A Nanobody Against a TetR-Family Regulator, Worked Through Candidate by Candidate

The target was a TetR/AcrR family transcriptional regulator from Actinomycetes; proteins of this family are typically DNA-binding repressors that let go of DNA when a small ligand binds. The chain modelled may be one domain of the full protein.

Target sequence: MGSARPLRADARRNRERILEAAREAFAAEGVSVSLDEIARRAGVGPGTVHRHFPTKKELYEAIVAAHLDELREETERALNSDTGGADFFAFLTGLVARAHNKQDLTEAFAAAGVEPGPEAQRAAGELRQVFAALLRKAQQAGVVRDDVDADDVQAVVVAALAAQRYRNEDQRIADLVLNCLRP

The binder was a nanobody, a single antibody domain that makes most of its contacts through three loops, CDR1 to CDR3. Residues in both proteins are numbered sequentially along the chain.

Starting binder sequence: QVQLVESGGGLVQAGGSLRLSCAASGFPIIFYVAGWYRQAPGKEREFVAAISAGSGKTYYADSVKGRFTISRDNAKNTVYLQMNSLKPEDTAVYYCAVVNSLTVFWWDFKRYWGQGTQVTVSS

Computed backbone of the complex, before any changes:
């Protein structure tokens, strides 16, 4: 009986299509885009969208949680690499670049009044723990100064993003800011 | 310490105008998404308007598009809401809020609220 498995795969594929369509619509048009319009763009029926995501708030939550889980997985790969923390700054540089590219989406969520829900809070907490471990590894290797914690590093990353926006998306200024983390 | 102080509320007749101000202290407002939200008696707080960090892109609720304008004065560290063609249904407590939209990891996400200013629109 193979039809049941394709039906579950279809539901997962529909969820992914909805999330991608929503990501694009919110980034381009902001918080006013309706769930029905997102359904049209995803090529699914409106009932399908409402079943997966009864409200736009739940859709925002799912997008944020998925993003944070992707970052956690990437951070875990960096933590488990054989480089002894040597790739820490390449990791941060890539993180700043990706965060810059998603700025409009982040601002649309902020404007919509999205607060971190339980799934986003779980994902953020797990990410923080893995990142702190990566930071400790880089500090033990002498790559990062040993007097900062994960919250300090996030503040520096925020500063790098702000500098990059001030200089009209110049990656070099972001890297200069990140250099303050070197021993 | 982040602090937001709203002013400019009051009583106005339908069709009139008000300008709300939100003075921020303890941080440069340019680094935050700033917005206005409102709560009428017996209703949940709802989004009114927002202005993005840096770029100044603006966002509006459908119910206020064309009537309300959000703006920012970075030198005065202040966000404004110009409300024109006011209707009785605009009656609410208006709150200024900011959030750091540059938070990459979301583990230190915080939205900061002002105390609110009453807007009352009479028929």
């Amino acid at each position: 009986m193979g039809s049941a498995r394709p039906l579950r795969a279809d539901a997962r594929r529909n969820r992914e299509r909805i999330l991608e369509a929503a990501r694009e619509a919110f980034a381009a048009e902001g918080v006013s885009v309706s769930l029905d319009e997102i359904a049209r763009r995803a090529g699914v029926g409106p009932g399908t969208v409402h079943r997966h995501f009864p409200t736009k708030k739940e859709l925002y939550e799912a997008i944020v949680a998925a993003h944070l889980d992707e970052l956690r997985e990437e951070t875990e790969r960096a933590l488990n690499s054989d480089t002894g923390g040597a790739d820490f700054f390449a990791f941060l540089t890539g993180l700043v670049a990706r965060a810059h590219n998603k700025q409009d989406l982040t601002e649309a969520f902020a404007a919509a009044g999205v607060e971190p829900g339980p799934e986003a809070q779980r994902a953020a907490g797990e990410l923080r723990q893995v990142f702190a471990a990566l930071l400790r590894k880089a500090q033990q290797a002498g790559v990062v100064r040993d007097d900062v914690d994960a919250d300090d590093v996030q503040a520096v990353v925020v500063a790098a993003l702000a500098a990059q926006r001030y200089r009209n998306e110049d990656q070099r200024i972001a890297d200069l800011v990140l250099n303050c983390l070197r021993p | 310490q982040v602090q937001l102080v709203e002013s400019g509320g009051g009583l106005v007749q339908a069709g009139g105008s008000l300008r709300l101000s939100c003075a921020a202290s303890g941080f440069p407002i340019i680094f935050y998404v700033a917005g206005w939200y409102r709560q009428a008696p017996g209703k949940e707080r709802e989004f009114v308007a927002a202005i993005s960090a840096g770029s100044g892109k603006t966002y509006y609720a459908d119910s206020v598009k064309g009537r309300f304008t959000i703006s920012r004065d970075n030198a005065k560290n202040t966000v404004y809401l110009q409300m024109n063609s006011l209707k009785p249904e605009d009656t609410a407590v208006y709150y200024c809020a900011v959030v750091n939209s540059l938070t990459v990891f979301w583990w230190d996400f915080k939205r900061y609220w002002g105390q609110g200013t009453q807007v009352t629109v009479s028929s």

The structures and the changes in binding described here are a computational model's predictions; none of them was observed in an experiment.

The site was built mostly from helices. Its centre was greasy, with target residues Leu68, Leu95, Leu127, Phe131, Val158 and Leu161, and beside this ran a patch of small residues around target Ala110 and Ala111. Charged and polar groups, among them target Glu107, Glu115, Asp151 and Gln154, lay around these surfaces. In the starting design, binder Val33, Phe47, Ala50 and Tyr59 covered the alanine patch. CDR3 filled the greasy region with Leu102, Phe105, Trp106 and Trp107, while binder Arg111 formed a salt bridge with target Glu115.

The first candidate carried two substitutions, Gly54 to Asn in CDR2 and Phe109 to Ile in CDR3. Gly54 had no steady contact with the target, whereas Phe109 packed against target Glu115 and Pro116. The modelled interface stayed level, and the starting design was kept. Asn54 hydrogen-bonded to target Glu107, but Ile109 only grazed target Thr106 and Pro116, and binder Arg111 lost its bond to the backbone of target Val114. The polar gain may have been offset by the lost aromatic packing.

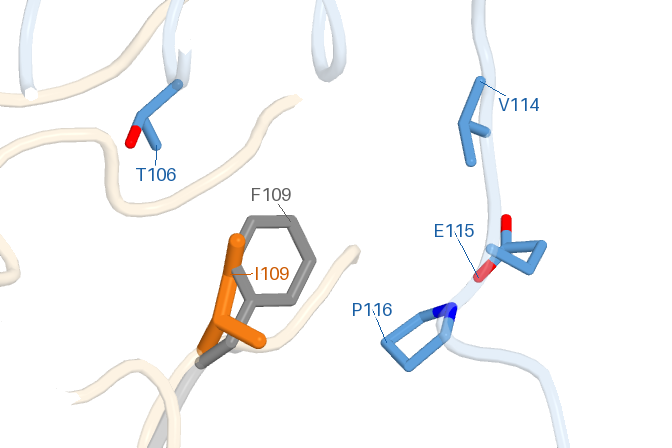
Phe109 to Ile, with the old side chain in gray, the new one in orange and target residues Thr106, Val114, Glu115 and Pro116 in blue. In every panel, a dashed line is a polar contact in that particular model; the text counts only contacts that most of the models share.

The next candidate changed only Gly54 to Phe, again at a position without a steady contact. The modelled interface was essentially unchanged, so Gly54 remained. Phe54 did reach target Arg165, and an aromatic ring can rest well against an arginine side chain, but this one contact probably added too little to matter.

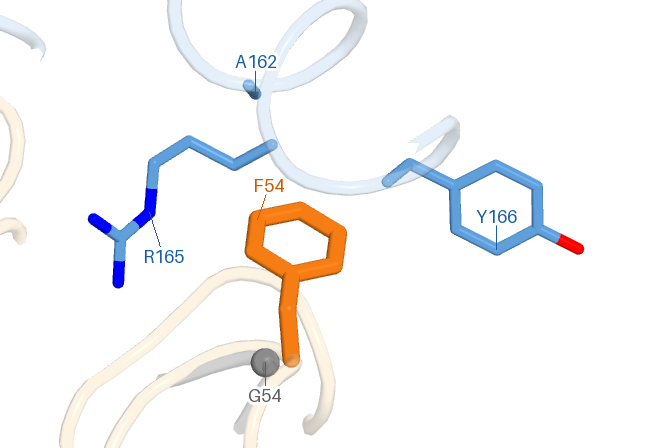
Gly54 to Phe, near target residues Ala162, Arg165 and Tyr166.

Two neighbours in CDR3 were then replaced together: Ser101 to Pro and Leu102 to Phe. Ser101 had rested on target Glu107, and Leu102 on target Val158, Leu161 and Ala162. The modelled interface improved, and this pair entered the best design so far. Pro101 kept the contact with Glu107, while Phe102 held all three of leucine's contacts and added target Arg165. The larger aromatic surface is a plausible reason, though the two substitutions were not tested apart.

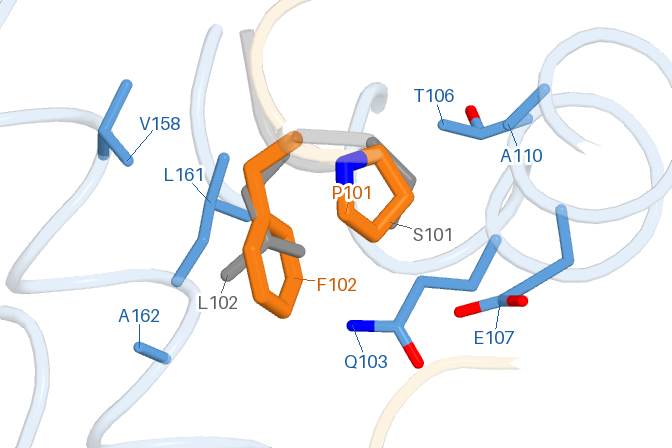
Ser101 to Pro and Leu102 to Phe, with target residues Gln103, Thr106, Glu107, Ala110, Val158, Leu161 and Ala162.

Ser55 to Arg, in CDR2, came next. Ser55 had no steady contact with the target. The modelled interface did not move appreciably, and Ser55 was retained. Arg55 found no steady partner either, which fits the flat result.

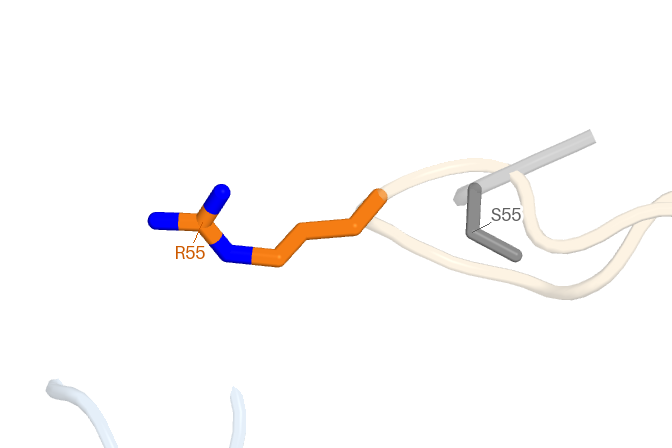
Ser55 to Arg, with no target residue close enough to be drawn.

Another CDR2 candidate replaced Ser52, which only brushed target Glu107, with Asn. The modelled interface again held steady, and the best design so far was unchanged. Asn52 hydrogen-bonded to Glu107 and lay against it, but binder Pro101 lost its own packing on that same residue. One contact with Glu107 seems to have been traded for another.

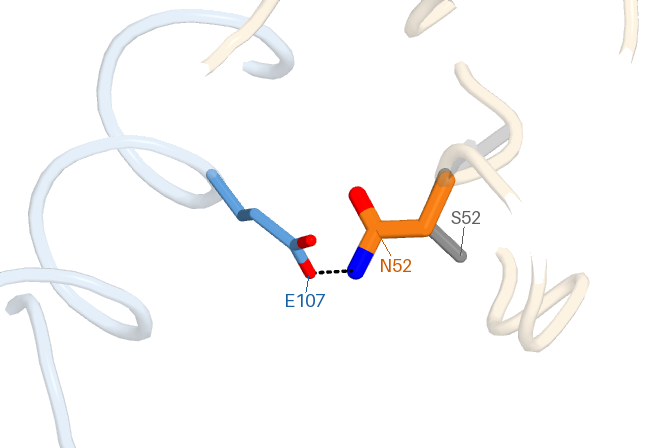
Ser52 to Asn, beside target residue Glu107.

The following candidate joined Asn100 to Ser with Phe102 to Glu. Asn100 skimmed target Val158; Phe102 covered target Val158, Leu161, Ala162 and Arg165. The modelled interface came out about even, and both original residues stayed. Ser100 touched Val158 as lightly as before. Glu102 gave up Val158 but formed a salt bridge with Arg165, so a well-matched charge may have roughly paid for the lost greasy contact.

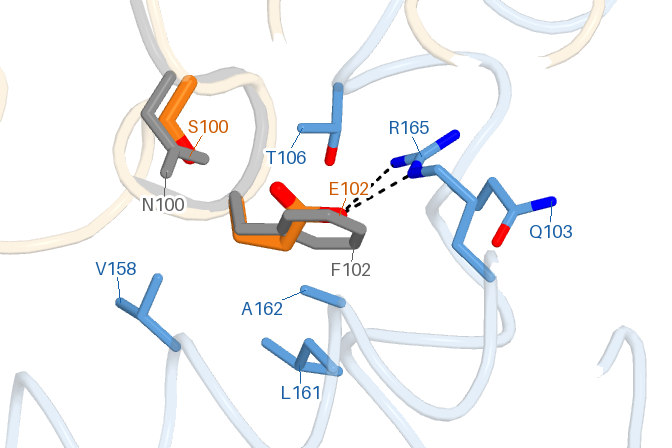
Asn100 to Ser and Phe102 to Glu, with target residues Gln103, Thr106, Val158, Leu161, Ala162 and Arg165.

Attention moved to the tip of CDR3, with Val104 to Pro and Trp106 to Met in one candidate. Val104 packed against target Thr106, Phe109 and Ala110, and Trp106 against target Gln154 and Val157. The modelled interface deteriorated, and the pair was dropped. Pro104 now met target Val157 and Leu161, and Met106 met target Leu68, but contacts made by binder Val33, Pro101 and Phe105 were lost nearby. Those losses probably outweighed the new packing.

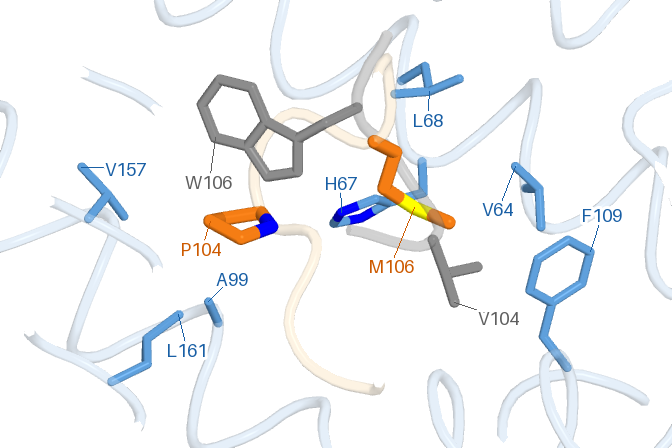
Val104 to Pro and Trp106 to Met, the old binder laid onto the new pose, with target residues Val64, His67, Leu68, Ala99, Phe109, Val157 and Leu161.

Val33 to Arg and Phe105 to Met were tried next. Val33 sat on target Ala110 and Ala111; Phe105 was deeply engaged with target Ile63, Val64, His67, Leu105, Thr106 and Phe109. The modelled interface deteriorated severely, and neither substitution was kept. The model could not place this binder with confidence, so there are no new contacts to read. A long, charged side chain suits a patch of alanines poorly, and methionine lacks the aromatic ring, but the blame cannot be divided.

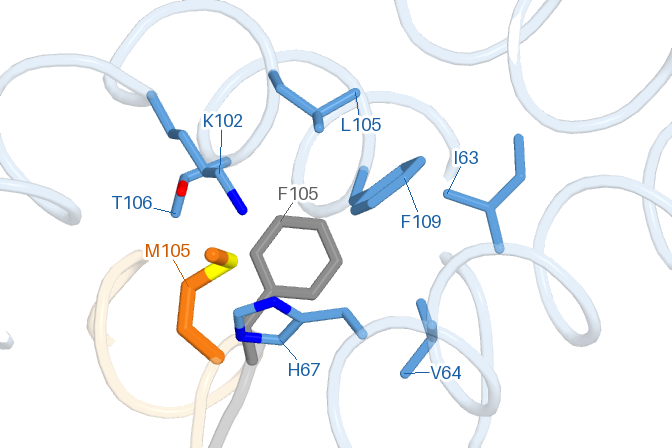
Phe105 to Met, with target residues Ile63, Val64, His67, Lys102, Leu105, Thr106 and Phe109.

Three adjacent CDR2 positions then changed at once: Ala53 to Pro, Gly54 to Phe and Ser55 to Arg. Ala53 just touched target Glu107, and the other two had no steady contact. The modelled interface improved, and all three substitutions joined the best design so far. Phe54 packed against target Ala162, Arg165 and Tyr166, while Arg55 formed a salt bridge with target Glu169 despite the like charge of nearby Arg165. Pro53 touched Glu107 as lightly as alanine had. The wider reach of CDR2 likely helped, but no single substitution can claim the gain.

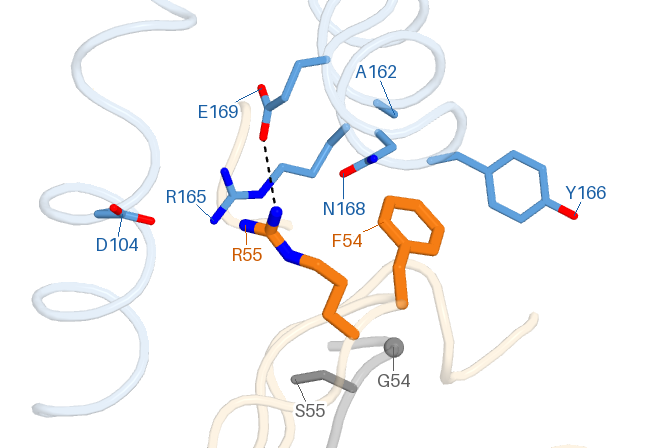
Gly54 to Phe and Ser55 to Arg, with target residues Asp104, Ala162, Arg165, Tyr166, Asn168 and Glu169.

The next candidate paired Pro101 to Leu with Phe102 to Arg. Pro101 lay on target Glu107, and Phe102 spanned target Gln103, Val158, Leu161, Ala162 and Arg165. The modelled interface deteriorated sharply, leaving proline and phenylalanine in place. The binder shifted in its pose; Leu101 gained target Thr106 and Ala110, but Arg102 kept only Val158. Putting a positive charge where an aromatic ring had met greasy residues and a target arginine was probably unfavourable.

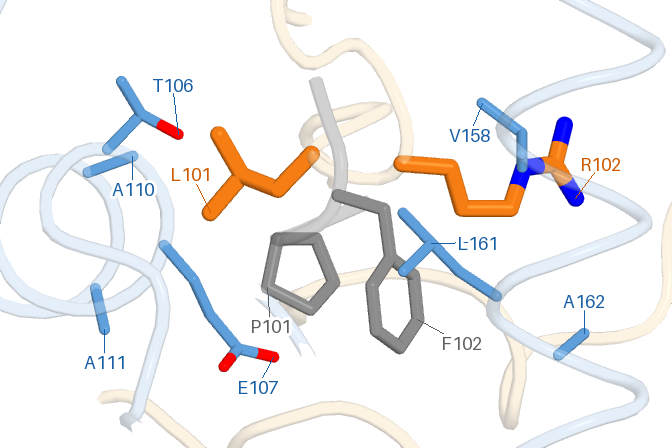
Pro101 to Leu and Phe102 to Arg, with target residues Thr106, Glu107, Ala110, Ala111, Val158, Leu161 and Ala162.

A triple candidate followed: Pro53 to Tyr, Tyr59 to His and Pro101 to Lys. Pro53 grazed target Glu107, Tyr59 packed against target Ala111, and Pro101 rested on Glu107. The modelled interface became far worse, and the best design so far stood. Tyr53 hydrogen-bonded to target Gln103, His59 to Glu107, and Lys101 formed a salt bridge with Glu107. Yet the pose shifted, and binder Tyr37 and Ala50 lost contacts with Ala111. The new polar bonds apparently did not make up for that disruption.

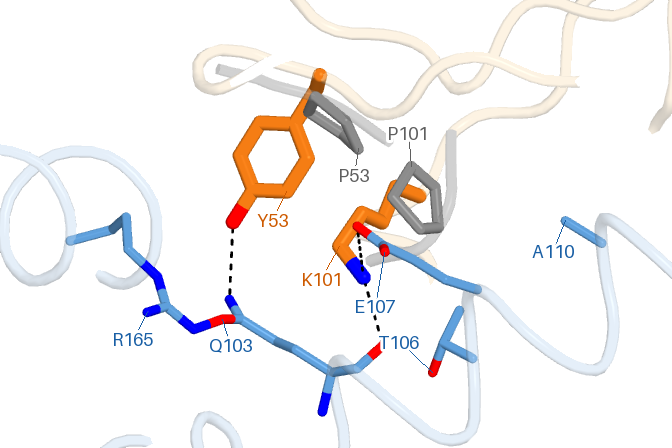
Pro53 to Tyr and Pro101 to Lys, with target residues Gln103, Thr106, Glu107, Ala110 and Arg165.

Thr103 to Asn was tested alone. Thr103 had packed against target Val158. The modelled interface improved, and Asn103 was adopted. Its own contacts do not explain this, since it only skimmed target Gln154 and Val158. Nearby, binder Pro101 gained a backbone hydrogen bond to target Gln103, and binder Phe105 exchanged target Val64 and His67 for Leu95; such resettling of the loop may be the cause.

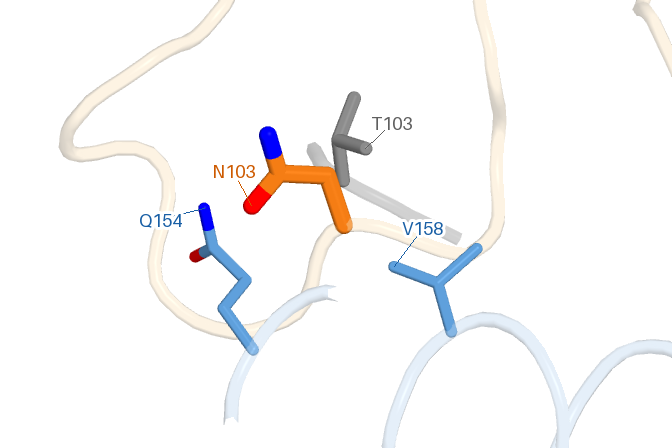
Thr103 to Asn, with target residues Gln154 and Val158.

Another triple candidate combined Phe54 to Leu, Tyr59 to Arg and Pro101 to Asn. Phe54 covered target Ala162, Arg165 and Tyr166; Tyr59 lay on target Ala108 and Ala111; Pro101 contacted target Gln103 and Glu107. The modelled interface deteriorated greatly, and all three were rejected. Leu54 lost Tyr166, Asn101 moved to target Thr106, and Arg59 left the alanines for a salt bridge with Glu107. That bridge evidently did not compensate for the lost packing, though the three effects cannot be separated.

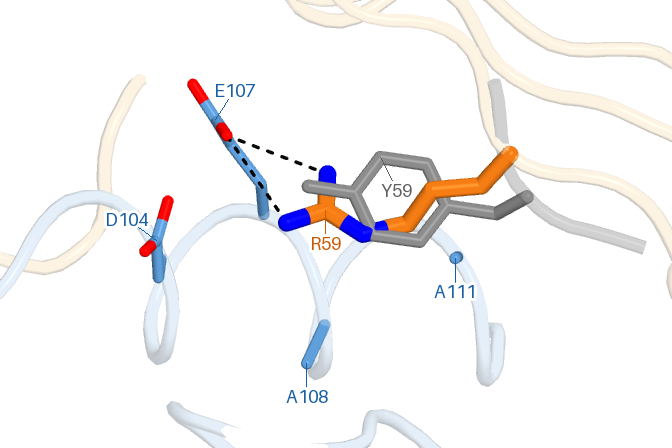
Tyr59 to Arg, with target residues Asp104, Glu107, Ala108 and Ala111.

Val104 to Pro and Trp106 to Met then returned, now beside the altered CDR2 and Asn103. In this setting Val104 packed against target Leu95, and Trp106 against target Val64, Leu68 and Pro116. The modelled interface improved, and the pair was accepted. Pro104 made a backbone hydrogen bond to target His67 and packed against Leu95, Ala99, Val157 and Leu161. Met106 kept all three of tryptophan's contacts, and binder Asn103 now hydrogen-bonded to target Gln154. The same pair had fared worse earlier, so its value seems to depend on the surrounding sequence.

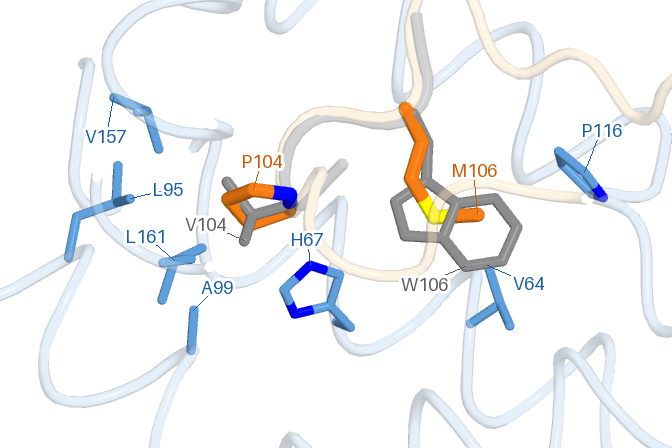
Val104 to Pro and Trp106 to Met, with target residues Val64, His67, Leu95, Ala99, Pro116, Val157 and Leu161.

One more candidate joined Val33 to Tyr with Pro101 to His. Val33 packed against target Glu107, Ala110 and Ala111, and Pro101 against Glu107, with a backbone hydrogen bond to target Gln103. The modelled interface deteriorated drastically, and both substitutions were discarded. No trustworthy placement emerged. Tyrosine may be too bulky for the space valine filled, but histidine's share is unknown.

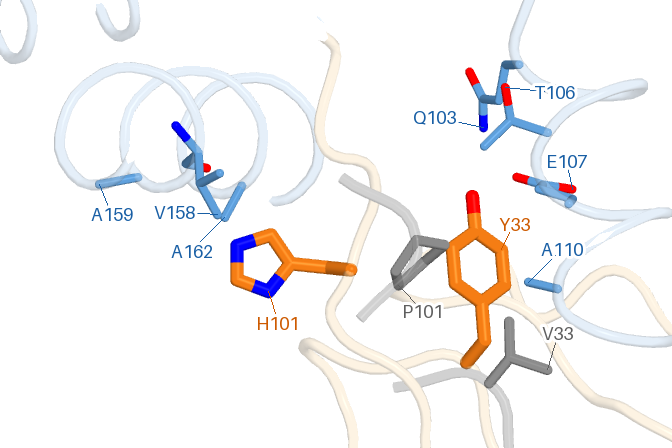
Val33 to Tyr and Pro101 to His, with target residues Gln103, Thr106, Glu107, Ala110, Val158, Ala159 and Ala162.

The overall best was therefore the design that had taken up Val104 to Pro and Trp106 to Met, on top of Pro53, Phe54, Arg55, Pro101, Phe102 and Asn103. Its modelled interface was far better than that of the starting design.

Final binder sequence: QVQLVESGGGLVQAGGSLRLSCAASGFPIIFYVAGWYRQAPGKEREFVAAISPFRGKTYYADSVKGRFTISRDNAKNTVYLQMNSLKPEDTAVYYCAVVNPFNPFMWDFKRYWGQGTQVTVSS

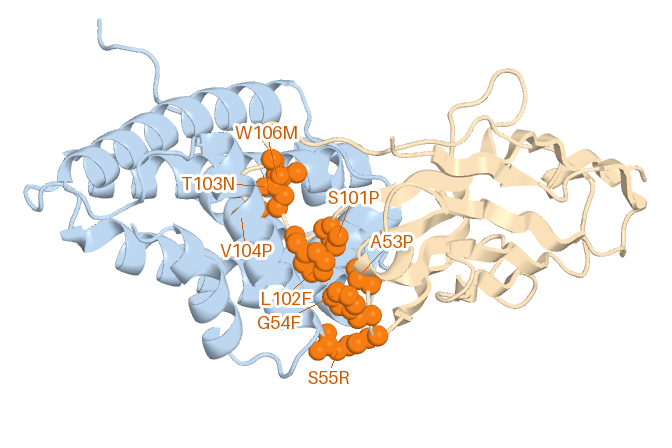
The whole final complex, with the target in pale blue, the binder in pale orange and the side chains that differ from the start as orange spheres.

Taken together, the predictions favored a binder that fills the greasy centre of this target with CDR3. Phe102, Pro104, Phe105, Met106 and Trp107 carried that role in the final model, with Trp107 also hydrogen-bonding to target Asp151. Position 102 favored a broad aromatic; glutamate, paired with target Arg165, was tolerated, whereas arginine appeared in a candidate that failed badly. Proline at 104 and methionine at 106 should be judged together and in context.

Against the alanine patch, the predictions favored a small, greasy Val33 and an aromatic Tyr59. Arginine and tyrosine at 33, and histidine and arginine at 59, appeared only in candidates that did far worse, always with other substitutions. Pro101 followed the same pattern: leucine, lysine, asparagine and histidine all appeared in failing combinations. At the edge, Phe54 and Arg55 could reach target Arg165 and Glu169, though each was neutral when tried alone in an earlier design. Asn103 was the one gain traced to a single substitution.

What to avoid, on this evidence, is placing bulk or charge over the alanines, setting a positive charge at position 102 near target Arg165, or pursuing polar bonds to target Glu107 at the expense of packing that already holds the binder in place.